Fitting a minibinder to a greasy helical surface

The site on this deoxynucleotide monophosphate kinase from Hyphomicrobiales posed a mixed chemical problem. Its helices displayed methionine, leucine and aromatic side chains alongside charged arginine and glutamate. A binder had to cover greasy surface while accommodating polar groups that are costly to take out of water.

The target sequence: MAERLIALSGPAGSGKSVAGSHLADTHGFTPVKFAGPLKDMVRAFYRAAGLTSEAEIERRIEGDLKEEPCKYLNGCTPRHAMQTLGTEWGRMCMGQNFWINAWARKVDSIAGPVVTDDCRFDNEAETVRAIGGDVVRLKPKVHRRKTSSHAAEAGIGEDWVTHTVKNDGTIDDLRDKLSEVVG

The starting minibinder, 71 residues long: SKLATLQMNALAEFIKNKDPKKMEEDQLKGIASATGKDREIGDKYLRDMKEAGGDNEKKMEAFIAELEALA

Predicted starting complex, target first:
């Protein structure tokens, strides 16, 4: 059972990765992404196929090979594979909340505090709140926010948000604000 | 292992054609053709799938466990 759960939400450039890293590095939070279960399945698949280097697996999942045709995927890119497994298999075949439920089980298995830095949709935020977590919205400076995709803002309703943090200063300012949220 | 290759190929075909029934058929054929340690791993996967029934999250757990055992 997670001691504390914080989900970070906000558009590109809002500081989610910096905030998540600060909580992990300074406050002992374990990062767990909504996309984590899908990526873990793909990692297991690569290991089963004989790719034993974790660095080479990460190049394909998160790194410079994500957009490159992959011999282990019959010439498909890792990005295409993850999109197809995420949507056509997971959400359409296994259930609309399939990946969210897998994420929730992973979070429940962790005894310490958990941070999730990829909360993008109402059903994700709803699940965070239902299991006792906080949804922290990060806001960039106003002018950068106007150039952000409308899809990210349309994904999370205000009713799910428990805290709003403006990222309108330095990286250290953001880190200080996050430390105040966690107490 | 040979079963790992067959399961990889079944997944790769699904990624291209998005046909979940075909993927299931290919997975079953792969297990039916397996021997030794691979067959034991495949048989456990099939038992776990049957035990999962309509619980799709348990089916995913069974699939991941098969992949990890084949690694």
């Amino acid at each position: 059972m997670a001691e504390r759960l914080i989900a970070l939400s906000g558009p590109a450039g809002s500081g989610k990765s910096v905030a998540g890293s600060h909580l992990a590095d300074t406050h002992g939070f374990t990062p767990v992404k909504f996309a984590g279960p899908l990526k873990d399945m793909v990692r297991a698949f690569y290991r089963a196929a004989g790719l034993t280097s974790e660095a080479e697996i990460e190049r394909r999942i998160e790194g410079d090979l994500k957009e490159e045709p992959c011999k282990y995927l019959n010439g498909c890119t890792p990005r295409h594979a993850m999109q197809t497994l995420g949507t056509e298999w997971g959400r359409m075949c296994m259930g609309q909340n399939f990946w969210i439920n897998a994420w929730a089980r992973k979070v429940d298995s962790i005894a310490g505090p958990v941070v999730t830095d990829d909360c993008r949709f109402d059903n994700e935020a709803e699940t965070v709140r239902a299991i006792g977590g906080d949804v922290v919205r990060l806001k960039p400076k106003v002018h950068r926010r106007k150039t952000s995709s409308h899809a990210a803002e349309a994904g999370i309703g205000e009713d799910w948000v428990t805290h709003t943090v403006k990222n309108d200063g330095t990286i250290d300012d953001l880190r200080d604000k996050l430390s105040e949220v966690v107490g | 292992s040979k079963l790992a290759t067959l399961q990889m190929n079944a997944l790769a075909e699904f990624i291209k054609n998005k046909d979940p029934k075909k993927m299931e058929e290919d997975q079953l054929k792969g297990i039916a053709s397996a021997t030794g340690k691979d067959r034991e791993i495949g048989d456990k996967y099939l038992r776990d799938m049957k035990e999962a029934g309509g619980d799709n999250e348990k089916k995913m757990e069974a699939f991941i466990a098969e992949l990890e055992a084949l690694a």

The binder met the target mainly through its first and fourth helices. Each trial changed the binder and was compared with the baseline, meaning the best design up to that point. All structures and binding effects here were computed, and none was measured.

Trial 1 was Phe14Leu + Pro20Thr. In the binder's first helix, Phe14 lay against the target's Thr84, Leu85, Glu88 and Trp89, while Pro20, in the second helix, touched target Cys93. The pair made the binder bind far worse in the prediction. No reliable complex emerged. Losing the broad aromatic ring was a plausible cause, although its effect could not be separated from the proline's.

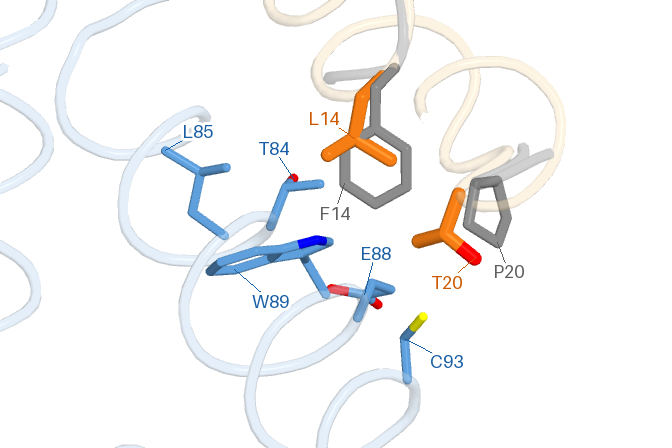
Phe14Leu + Pro20Thr, with old side chains in gray, new ones in orange, and target residues including Leu85, Trp89 and Cys93 in blue. The close-ups each come from a single predicted structure, whose polar contacts are dashed; a bond that most other predictions lack is treated as absent in the text.

Trial 2, Lys18Tyr, changed a binder loop residue that rested on the target's Thr84 and Glu88. As I read the prediction, this was a large loss for binding. The variant's placement was uncertain. A flexible, positive lysine probably suited the neighboring glutamate better than a rigid, neutral ring did.

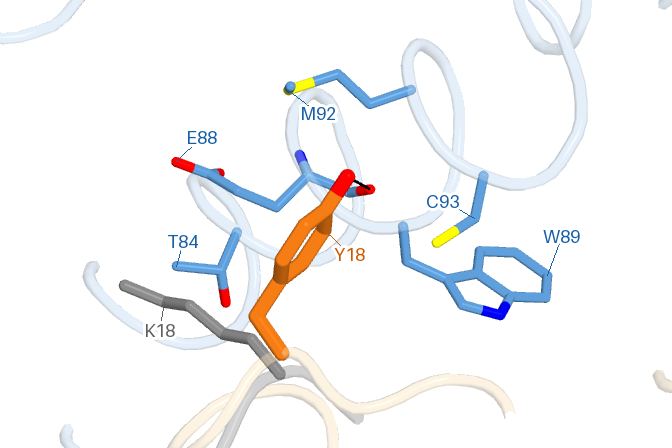
Lys18Tyr beside target Thr84, Glu88 and Trp89.

Trial 3 tested Phe14Ile alone, replacing the ring that lay across target Leu85, Trp89 and their neighbors. With this change, the binder's modelled grip loosened sharply, and no convincing arrangement remained. Isoleucine is also hydrophobic, so the position seemed to need the reach or flat face of phenylalanine as well as its greasiness.

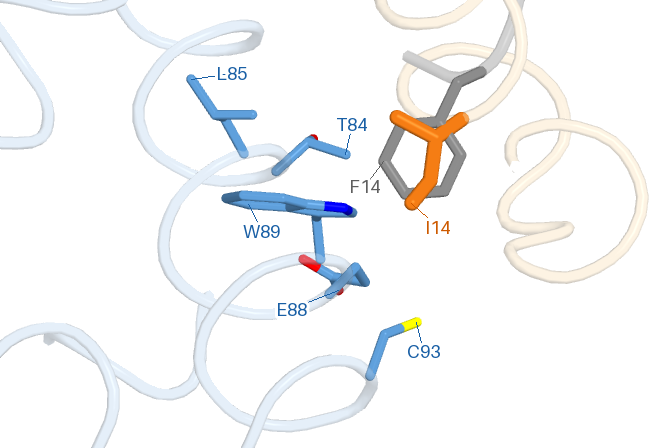
Phe14Ile among target Thr84, Leu85, Glu88 and Trp89.

Trial 4 was Leu11Phe + Lys18Asn. Leu11, in the binder's first helix, nestled against target Phe45 and Leu85, and Lys18 lay along target Thr84 and Glu88. Predicted affinity for the variant fell steeply. Its contacts could not be assigned with confidence. The ring may have crowded a space suited to leucine, the short asparagine may have lost lysine's attraction to the glutamate, or both.

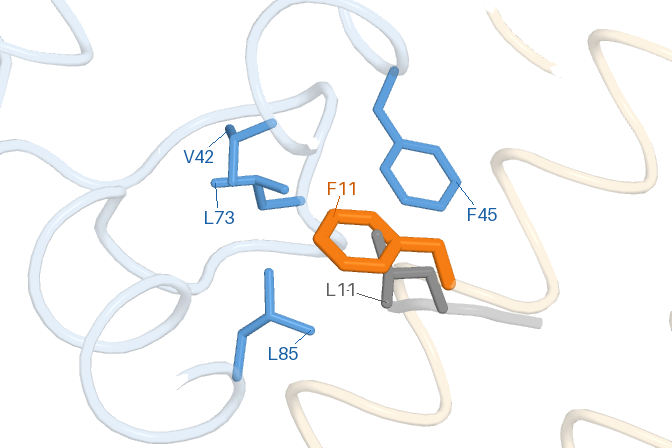
Leu11Phe with target Val42, Phe45, Leu73 and Leu85.

Trial 5 combined Lys16Arg + Leu67Lys. The binder's Lys16 hydrogen-bonded to the backbone of target Asn74 and touched Cys76, while its Leu67, in the fourth helix, covered target Ala44, Phe45 and Ala48. Were the binder to take on both, the expected result would be a large loss of binding. No dependable binding mode appeared. Putting a charge on a nonpolar patch looked the likelier cause, though neither change was tried alone.

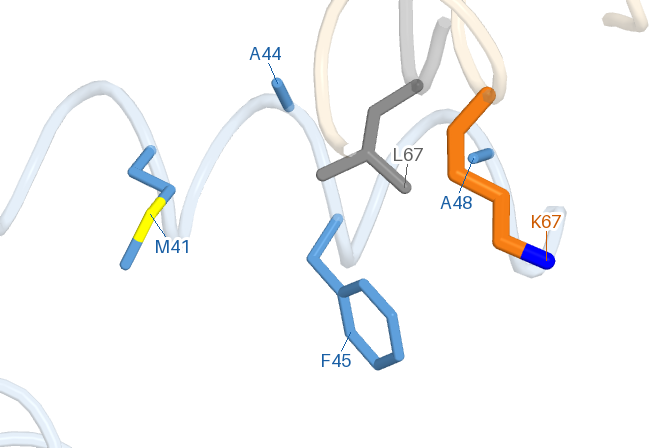
Leu67Lys, laid onto the baseline's pose, near target Ala44, Phe45 and Ala48.

Trial 6, Leu67Val, shortened the same binder side chain over target Ala44, Phe45 and Ala48 while keeping it nonpolar. When binding was computed, the result was a loss relative to the baseline. The docking was unresolved, but valine probably reached the patch less well, and its branching near the backbone is also less favorable in a helix.

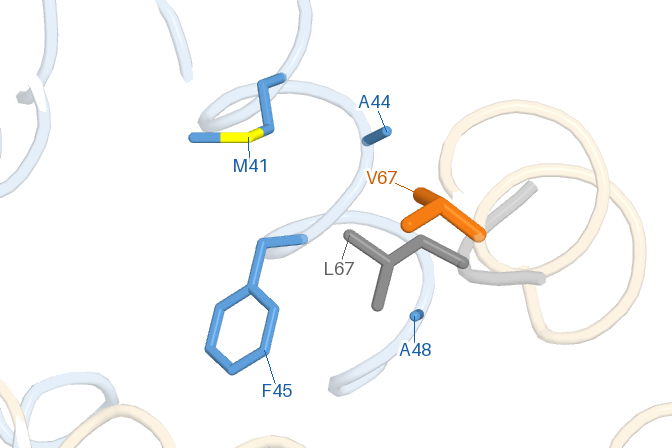
Leu67Val, overlaid on the baseline's pose, with target Met41, Ala44, Phe45 and Ala48.

Trial 7, Phe14Ile + Lys18Asn, replaced binder residues that shared target Thr84 and Glu88, with the ring also reaching Leu85 and Trp89. Together they made predicted binding far worse. There was no trustworthy complex to inspect. Phe14Ile had already done comparable harm alone, so this said little about the asparagine.

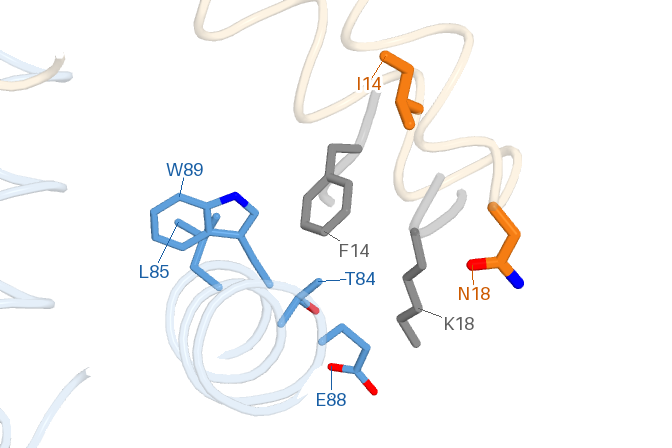
Phe14Ile + Lys18Asn, placed on the baseline's pose, beside target Thr84, Leu85, Glu88 and Trp89.

Trial 8 was Met8Arg, in the binder's first helix, where methionine leaned on target Phe45, Ala49 and Tyr72. The way I saw it, this was a heavy loss for predicted binding. The binder had no clear seat on the target. Arginine is long and flexible like methionine, but its charged tip was presumably hard to bury among these largely nonpolar neighbors.

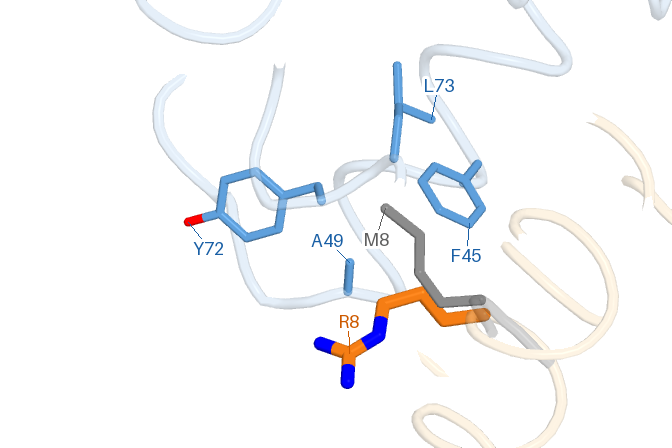
Met8Arg among target Phe45, Ala49, Tyr72 and Leu73.

Trial 9 altered the binder by Ala71Lys, at its C-terminus, where alanine touched target Arg47. Its modelled grip stayed about as it was, and the change was not kept. The lysine only grazed target Arg47 and Ala48, which suggested that a side chain at the chain's end could escape into water.

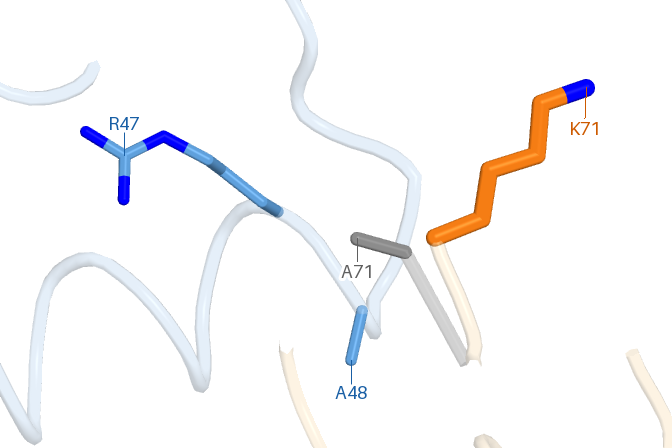
Ala71Lys beside target Arg47 and Ala48.

Trial 10 paired Ala4Leu + Leu67Ala. In the binder's first helix, Ala4 touched target Ala48, which binder Leu67 covered along with target Ala44 and Phe45. Predicted affinity went down, and the bound geometry was left in doubt. Shortening position 67 probably cost packing, as with valine, although the added bulk at position 4 could also have contributed.

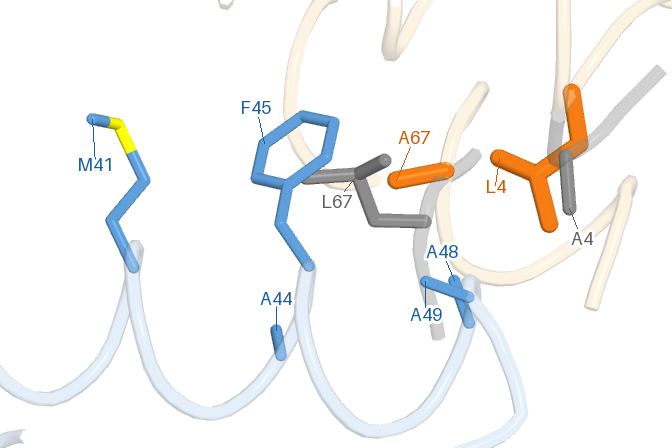
Ala4Leu + Leu67Ala around target Ala44, Phe45, Ala48 and Ala49.

Trial 11, Ala71Asn, returned to the binder's terminal alanine beside target Arg47. Were the binder to adopt it, a loss of binding would be expected. No reliable placement was found, and the contacts did not explain why asparagine hurt where lysine had been tolerated.

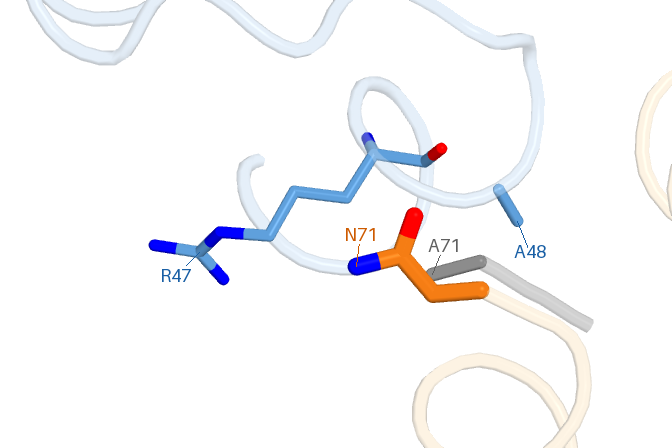
Ala71Asn beside target Arg47 and Ala48.

Trial 12 was Glu13Asn, replacing a glutamate in the binder's first helix that hydrogen-bonded to target Asn74. Computed binding showed a gain over the starting design, and this variant became the baseline. The new asparagine only brushed target Asn74, and binder Ala12 lost its contact with that residue. These contacts did not account for the gain, though shedding a charge at the interface's edge might have helped.

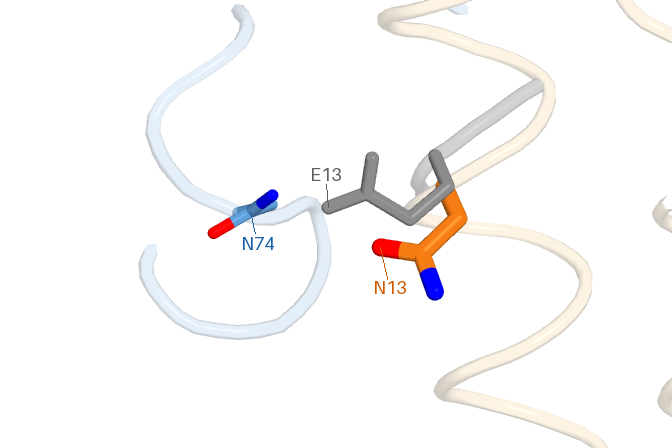
Glu13Asn next to target Asn74.

Trial 13 added Ile15His + Glu68Arg to that baseline. The binder's Ile15, in the first helix, sat against target Cys76, Ala81 and Leu85, while its Glu68, in the fourth, skimmed target Ala44. The pair made modelled binding far worse, leaving no credible complex. A polar histidine ring probably fitted isoleucine's nonpolar niche poorly, but the charge reversal could not be ruled out.

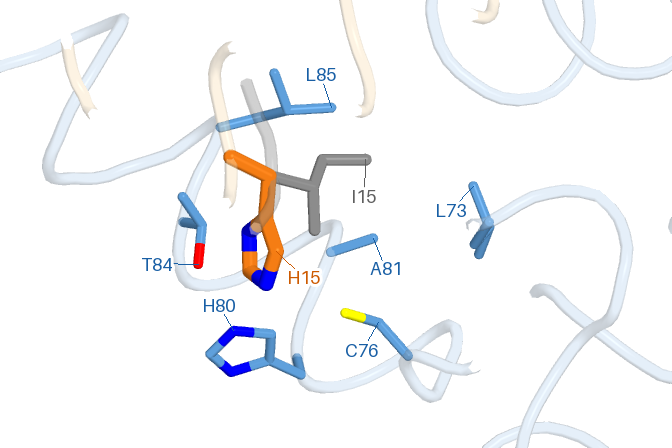
Ile15His, laid onto the baseline's pose, among target Cys76, His80, Ala81 and Leu85.

Trial 14 was Asp55Glu + Glu68Gln. Asp55, in a binder loop, had no consistent contact with the target, and Glu68 only just reached target Ala44. By my reading, the prediction was a large loss for binding. The variant could not be placed with confidence, and such sparse original contacts offered no explanation. This trial and the previous one both removed the negative charge at position 68, a possible link that neither isolated.

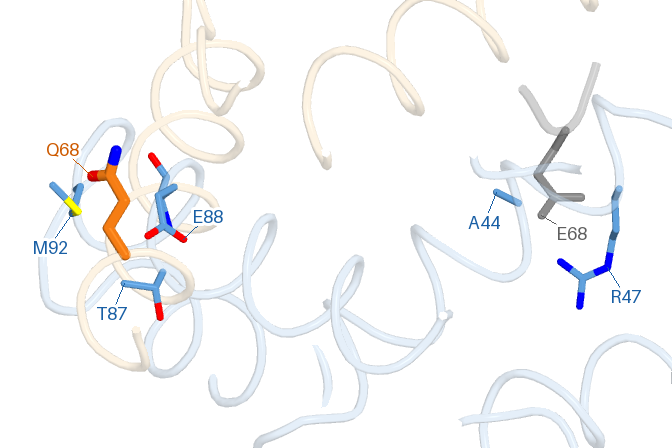
Glu68Gln, overlaid on the baseline's pose, with target residues including Ala44 and Arg47.

Trial 15 altered the binder by Met8Ala + Ile64Val. Met8 lay against target Phe45, Ala49 and Tyr72, and Ile64, in the binder's fourth helix, against target Met41. The predicted grip tightened greatly, and both changes joined Glu13Asn in the baseline.

Ala8 now touched target Phe45, Ala48 and Ala49, while Val64 kept hold of target Met41. Binder Ala12 shifted from target Leu73 to Phe45, and binder Glu68 settled against target Ala44. Smaller nonpolar side chains may have let the helices seat more closely, which would also fit the poor showing of arginine at position 8. Neither change could be credited alone.

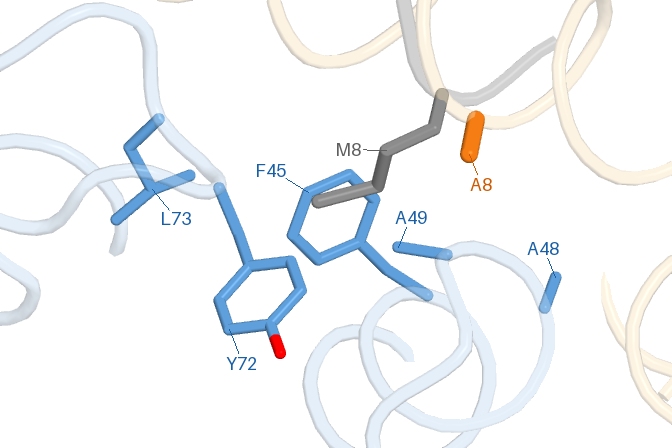
Met8Ala with target Phe45, Ala48, Ala49 and Tyr72.

Trial 16 was Glu57Ile, in the binder's fourth helix. The glutamate rested on target Phe98, Asn101 and Arg105, hydrogen-bonded to the backbone of target Ala102 and formed a salt bridge with that same arginine. Predicted affinity went up, and the change was kept.

Ile57 fitted against target Phe98, Asn101, Ala102 and Arg105. Elsewhere, binder Leu11 and Phe63 picked up contacts with target Met41, while binder Glu61 lost its own salt bridge to target Arg105. Nonpolar packing apparently outweighed the lost polar interactions, perhaps because charged groups must give up water to pair and so gain little overall.

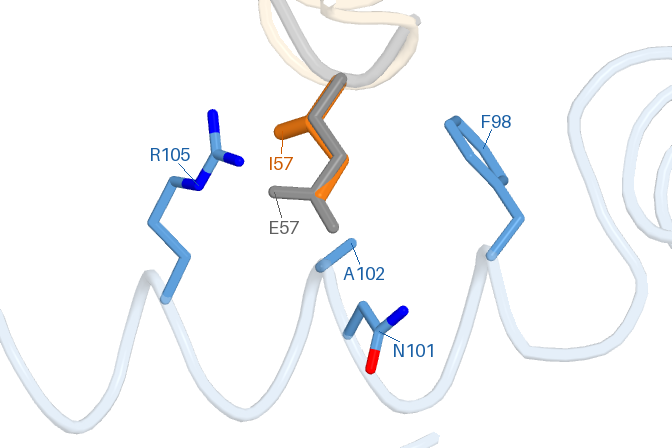
Glu57Ile among target Phe98, Asn101, Ala102 and Arg105.

The best design overall carried Met8Ala + Glu13Asn + Glu57Ile + Ile64Val and was predicted to bind far better than the start. In its confidently modelled complex, binder Asn13 did hydrogen-bond to target Asn74, and binder Lys18, Asp55 and Glu68 formed salt bridges with target Glu88, Arg105 and Arg47, respectively.

Its sequence: SKLATLQANALANFIKNKDPKKMEEDQLKGIASATGKDREIGDKYLRDMKEAGGDNIKKMEAFVAELEALA

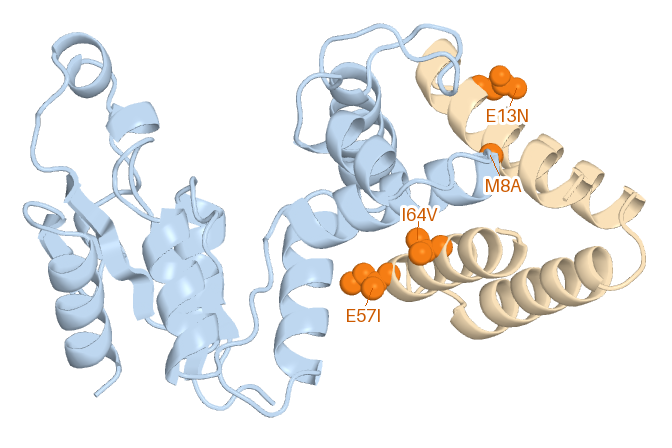
The whole final complex, with the target in pale blue, the binder in pale orange and side chains that differ from the start as orange spheres.

For this target, the predictions favored a closely fitted nonpolar face on the binder's first and fourth helices. The clearest cases were an aromatic Phe14 against target Leu85 and Trp89, and a full-length Leu67 over target Ala44 and Ala48. Binder Leu11 and Ile15 added aliphatic packing, though they were changed only in pairs, and the unvaried Met60 covered target Trp89, Phe98 and Trp99. Smaller nonpolar residues at binder positions 8 and 64 were favored together, as was isoleucine at 57, even at the price of salt bridges.

Around that face, the predictions favored a positive Lys18 near target Glu88 and a neutral Asn13, with weaker evidence for keeping binder Asp55 and Glu68. They argued against putting charge at position 8 and probably 67, shortening Leu67, or trading the Phe14 ring for a branched aliphatic side chain.